# Designing a minibinder against ZapA

This site on ZapA, a cell division protein from Nitrososphaerota, poses a mixed chemical problem. Aromatic and aliphatic side chains lie among acidic groups and the backbone of a loop, so a binder has to cover greasy surface without stranding polar atoms away from water. All structures here are computed rather than measured, as is every verdict on whether an edit helps, harms or preserves binding.

Target sequence: MVTQSITVNGRNYTIILSEQTTMLVTRLRRLYNASYGDVESFDEISGAISSTINELRKHSINPEPREDDLDGVIQALLKLFEKKDANKS

Starting 89-residue binder: MTEEEKKEEIEKIREYLRKFAEFLKKEYVKKQELIAEAIEKIDKFTDEEVLEVMKKLKEAKKKNKNFSLNKMAKDSLEAMKDIIKKLRQ

Backbone model:
Amino acid sequence: MVTQSITVNGRNYTIILSEQTTMLVTRLRRLYNASYGDVESFDEISGAISSTINELRKHSINPEPREDDLDGVIQALLKLFEKKDANKS
Amino acid sequence: MTEEEKKEEIEKIREYLRKFAEFLKKEYVKKQELIAEAIEKIDKFTDEEVLEVMKKLKEAKKKNKNFSLNKMAKDSLEAMKDIIKKLRQ
């Protein structure tokens, strides 16, 4: 199992670099791009964003992030997968 | 575009802003009192203020290609800052 350590607000978290984590990150990025300005779809899109965040918290990050670390952990996670996408060869 | 069509579009945008702030209140644990105030005051924004906030959020979206709860909350509160301050008086 491939993992990566990150530090947020002086606390260490382990990111699980699984196929599930890849899928969740991709879903989150897609939902974010879809979320601005569409009133008719926003309840569905925002609900999906919330669900995706919860799955990341429960399955992709150890320990579960503190509430005040959540955004920083998600940011580090997104940056990790941004680099992995660029290094596909 | 008729005056009635403009009013309907602006009210859709006002609803979007409210739903977006509600999503942030749910998912972003910081600045809860400021976000709650924003939710309360959005109904009191003028039509021009609603349009200006939406314009600022779309511009901020172009600069932020990755999902971030902190950036979404910060940009939203910044876009509404002067309007909310005026409404407190």

Initially, binder helix 1 lies against target V39, F42 and I49. Helix 3 meets target Y32 and Y36, while the following loop and helix 4 reach target Y32 and D71. Edits are always to the binder, and each mutant is built on and compared with the baseline, the best design so far.

## K58Q

In this binder, K58Q is predicted to boost binding. Neither lysine nor glutamine at this helix 3 position makes a steady target contact. Binder Y28 newly meets target D71, but the contacts offer no direct explanation. The edit is kept.

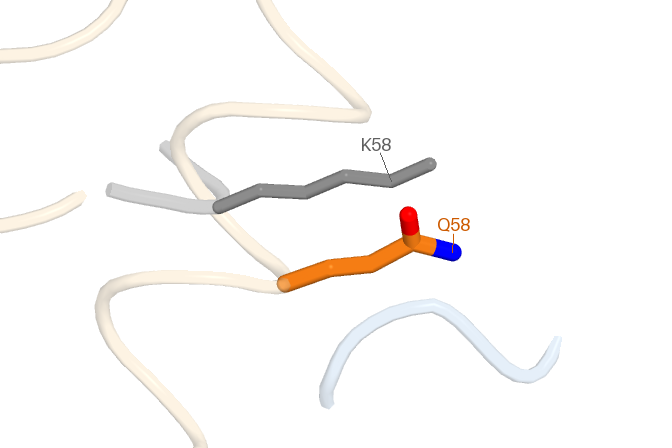
K58Q, with the old side chain gray and the new one orange; target residues, blue in close-ups, are too distant to appear. Dashes in these pictures mark polar contacts in a single prediction; only those that persist from model to model count as bonds in the text.

## Y16F + N64Q + N66D

Modelled binding after Y16F + N64Q + N66D is stronger. On helix 1, F16 loses tyrosine's hydrogen bonds to the backbone of target S35 and G37 but still covers V39 and F42. In the binder loop, Q64 rests against target Y32, and D66 forms a salt bridge with target R29, though it sits near the like-charged target E82. The loop's gains may offset the lost bonds, but no edit is isolated. All three enter the baseline.

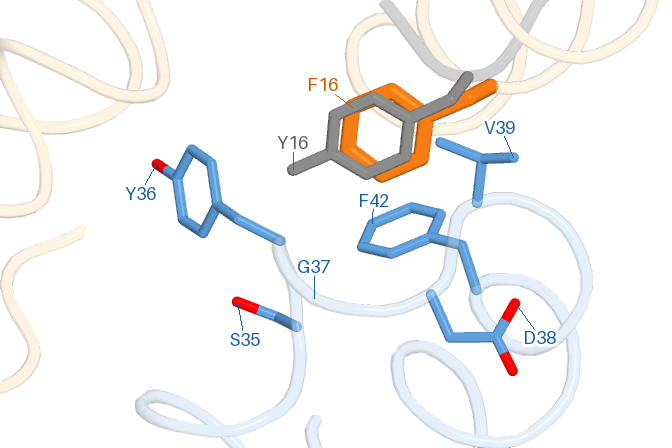
Y16F beside target S35, G37, V39 and F42.

## M54F + S76L

M54F + S76L is expected to leave the binder better able to bind ZapA. On helix 3, M54 only grazes target Y36 and V39, whereas F54 lies against target G37 and V39, plausibly covering that loop better. Position 76 has no steady target contact either way, though leucine might stabilize helix 4. Both edits carry forward, with the credit unresolved.

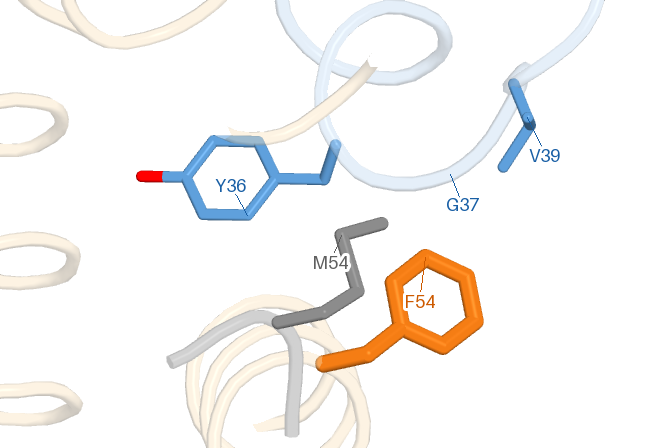
M54F with target Y36, G37 and V39.

## M72L

With M72L, computed target engagement falls below the baseline. The helix 4 methionine nestles against target Y32 and Y36, which leucine hardly reaches. The binder shifts, and its K19 loses a salt bridge to target D43. A longer, flexible chain probably fits these rings better, and M72 stays.

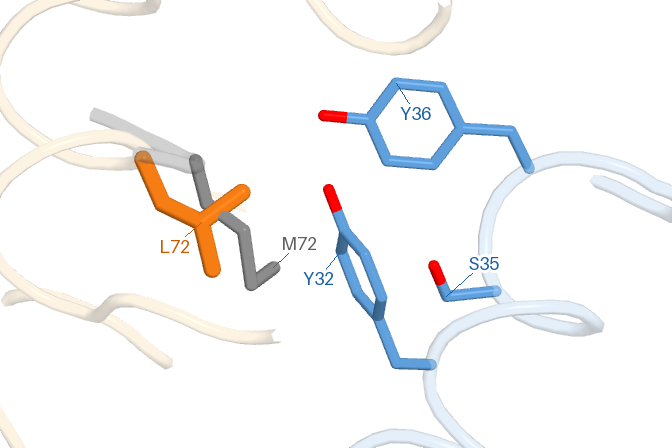
M72L with target Y32, S35 and Y36.

## F20N + S68Y

F20N + S68Y is predicted to reduce binding sharply. In the baseline, F20 on helix 1 contacts target Y36 and F42, and loop residue S68 touches target Q75. The mutant cannot be placed reliably, so its contacts are unknown. Lost hydrophobic cover or crowding by tyrosine could be responsible. Neither edit is kept.

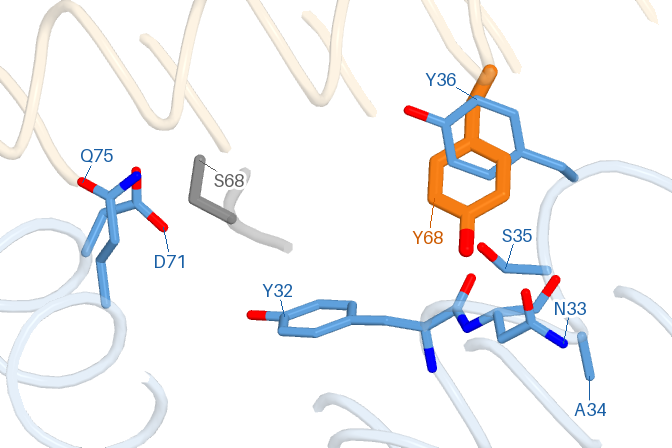
S68Y laid onto the baseline pose, near target Y32, Y36, D71 and Q75.

## K61Q + S68T

Predicted binding after K61Q + S68T is weaker. On helix 3, Q61 keeps lysine's hydrogen bond to the backbone of target N33 and adds one to its side chain. T68 touches target Q75 as serine does, while binder L69 loses its packing against target D71. These small changes do not clearly explain the decline, and both edits are dropped.

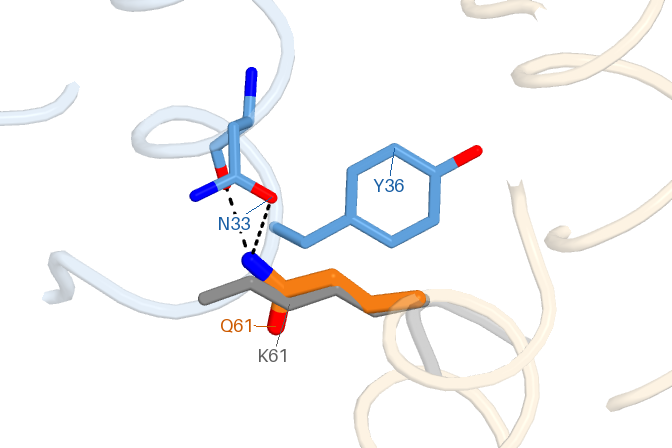
K61Q beside target N33 and Y36.

## F20M + Q58E + D66G

F20M + Q58E + D66G is expected to leave the binder much less able to bind. M20 holds target F42 but loses Y36. E58 lacks the hydrogen bond that Q58 now makes to the backbone of target Y36, and G66 gives up aspartate's salt bridge, which in this baseline is with target K79. Any of these losses could matter. The baseline stands.

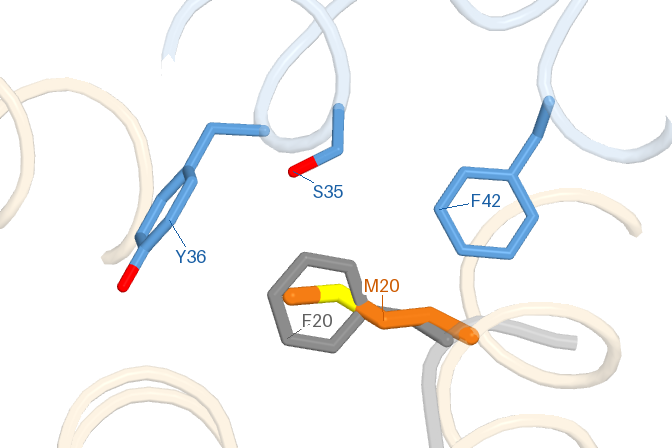
F20M with target S35, Y36 and F42.

## K61F

K61F lowers modelled engagement relative to the baseline. The ring lies against target Y32 and Y36 but cannot replace lysine's hydrogen bond to the backbone of target N33. Binder F23 also loses target F42, and binder F54 loses target G37. Aromatic contact and gains elsewhere apparently fail to compensate, so K61 remains.

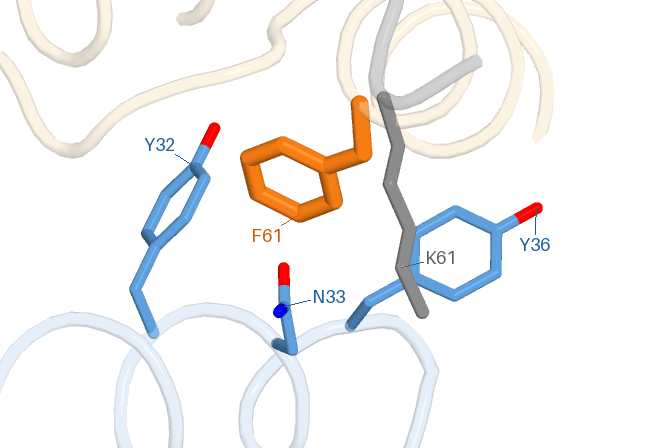
K61F with target Y32, N33 and Y36.

## F23L + F67L

In this binder, F23L + F67L greatly reduces predicted binding. On helix 1, L23 retains target F42 and I49 but loses S46. In the loop, L67 keeps target Y32 and N33 and adds Y36, while binder L69 loses its backbone hydrogen bond to target D71. Leucine may fill one or both sites less fully than a broad ring. Both phenylalanines stay.

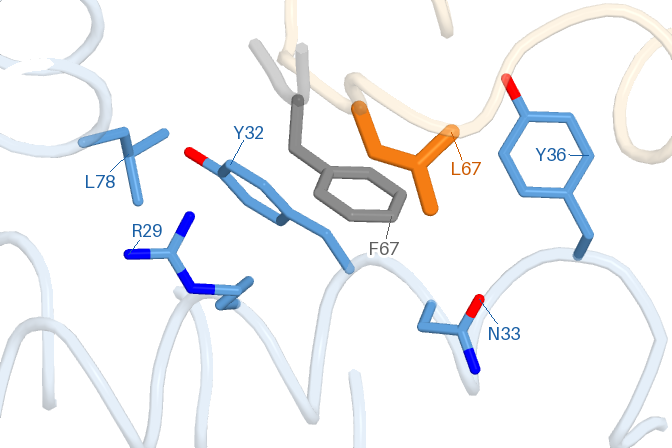
F67L among target R29, Y32, N33, Y36 and L78.

## L69A

Computed binding after L69A is weaker. At the start of helix 4, alanine preserves the backbone hydrogen bond to target D71 but loses leucine's packing there. Binder E27 also loses its hydrogen bond to target S50. The larger side chain probably helps seat the binder, and it is retained.

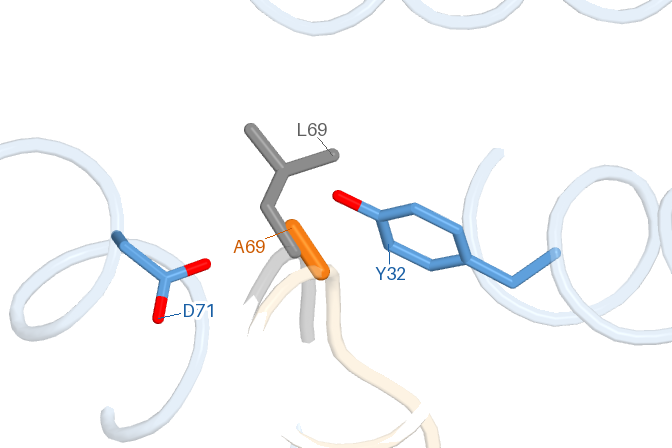
L69A with target Y32 and D71.

## I13Y + M72F

The I13Y + M72F mutant is expected to bind far less well. On helix 1, Y13 makes fuller contact with target V39 than isoleucine does, and F72 still meets target Y32 and Y36. However, binder F16 loses target D38 and binder F54 loses target G37, suggesting that added bulk disturbs the fit around the target loop. Both edits are discarded.

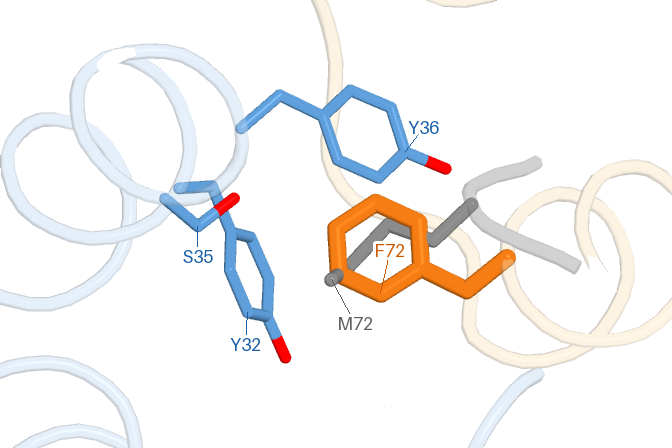
M72F beside target Y32, S35 and Y36.

## K12L + F16W + F23R

With K12L + F16W + F23R, predicted engagement is far below the baseline, and no dependable pose emerges. All three edits lie on helix 1. L12 cannot keep lysine's salt bridge to target E40, W16 adds bulk where phenylalanine fits the target loop, and R23 brings charge to the patch around target F42 and I49. Each is a plausible cause, and none is kept.

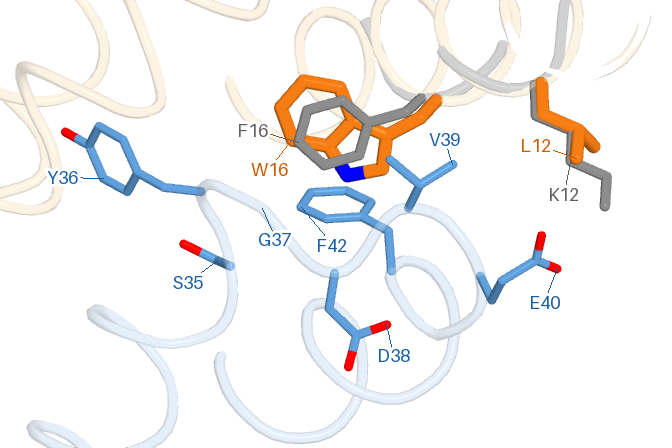
F16W and K12L laid onto the baseline pose, with target S35 through E40 and F42.

## F16Y + E49D

F16Y + E49D is predicted to boost binding. The restored hydroxyl of Y16 bonds to the backbone of target S35 and G37, while its ring still covers V39 and F42. Binder position 49, on helix 3, has no steady target contact before or after. Binder Y28 also gains a hydrogen bond to target E67.

Satisfying the loop backbone is an attractive explanation, but the opposite swap also belongs to an improved mutant, and neither is tested alone. Both Y16 and D49 join the baseline.

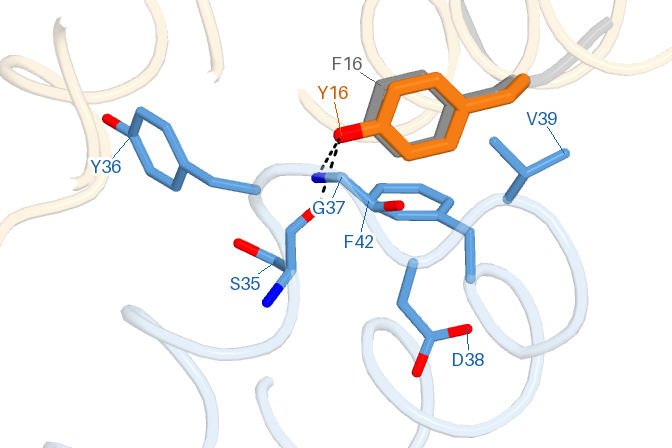
F16Y with target S35, G37, D38, V39 and F42.

## Y28H

Modelled binding after Y28H is about the same. This loop tyrosine leans on target E67 and hydrogen bonds to it, whereas histidine only brushes it. The interaction seems to contribute little, perhaps because water serves the glutamate equally well. The baseline keeps Y28.

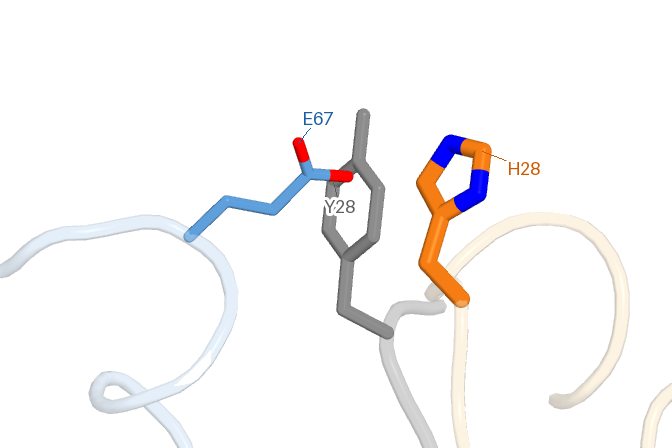
Y28H beside target E67.

## M72L

On the present baseline, M72L is expected to leave the binder much less able to bind. This time leucine keeps contact with target Y32 and Y36, but binder N70 loses its backbone hydrogen bond to target D71, and binder Y28 leaves target E67. Again the branched chain appears to fit at the expense of other contacts. M72 stays.

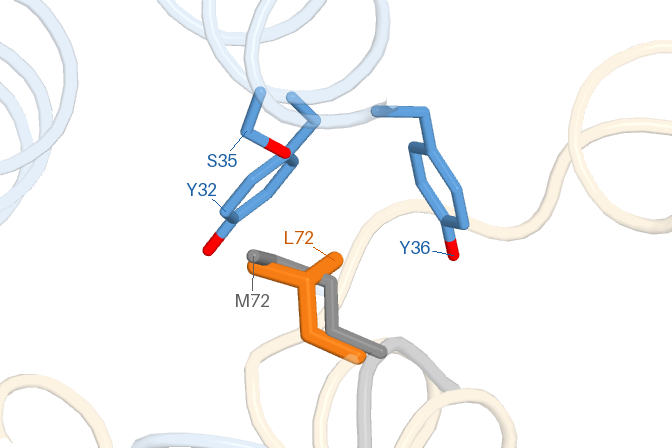
M72L near target Y32, S35 and Y36.

## A60Q

Computed engagement with A60Q is comparable to the baseline. Glutamine extends from helix 3 onto target Y36, which alanine scarcely reaches. The cost of ordering a flexible side chain may cancel the added contact. The edit is not adopted.

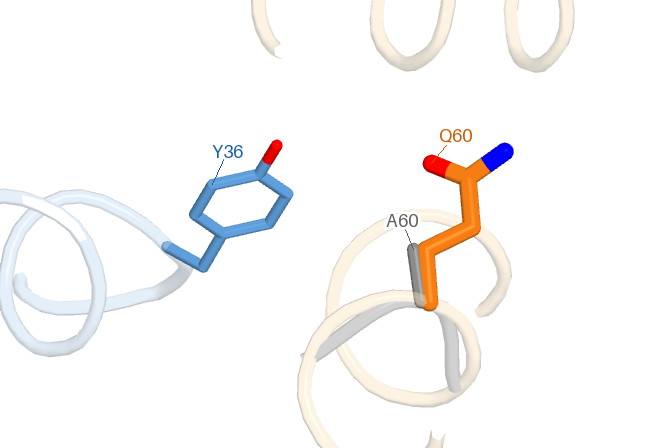
A60Q beside target Y36.

## F23T + L57F

F23T + L57F reduces predicted binding severely. T23 loses target I49 and only skims F42 and S46, while position 57 on helix 3 contacts target Y36 with either side chain. Uncovering the hydrophobic patch seems the likelier cause, although the edits are not separated. Neither carries forward.

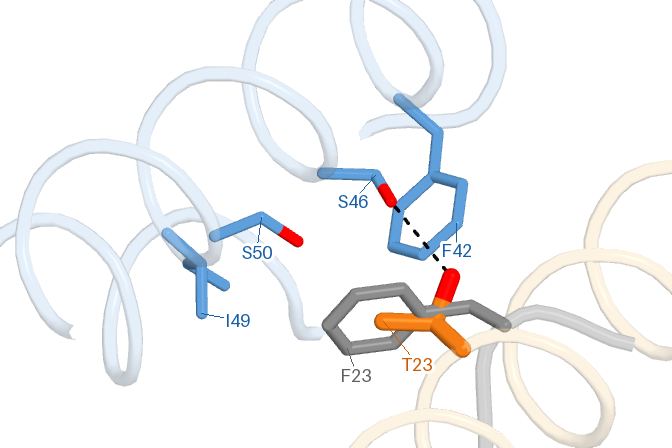
F23T with target F42, S46, I49 and S50.

## The final design

The best design is the baseline reached with F16Y + E49D, and it is predicted to bind far better than the start. Its net edits are E49D + M54F + K58Q + N64Q + N66D + S76L, with position 16 back at tyrosine.

Final sequence: MTEEEKKEEIEKIREYLRKFAEFLKKEYVKKQELIAEAIEKIDKFTDEDVLEVFKKLQEAKKKQKDFSLNKMAKDLLEAMKDIIKKLRQ

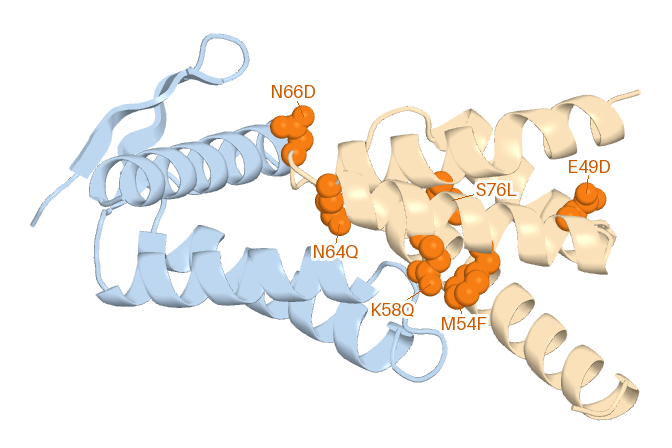
The final complex, with the target pale blue, the binder pale orange and side chains that differ from the start as orange spheres.

## What ZapA wants from a binder

The predictions favor an aromatic face over target V39, F42 and I49: tyrosine or phenylalanine at binder position 16, and phenylalanine at 20, 23 and 54. Tyrosine at 16 can also bond to the target loop's backbone. These preferences all come from combined edits, so their individual weights are uncertain.

Single edits give firmer support elsewhere. They favor flexible methionine at binder position 72 against target Y32 and Y36, leucine at 69, lysine over phenylalanine at 61, and glutamine over lysine at 58. In the final model, the backbone of binder L69 and N70 hydrogen bonds to target D71, and binder K12 and K19 pair with target E40 and D43. Binder positions 28 and 60 tolerate the replacements tried.

The predictions argue against making binder positions 20 and 23 smaller or polar, trimming 69, or putting leucine at 72. They also caution against adding rings merely to gain contact, since a local gain can come with a poorer fit elsewhere.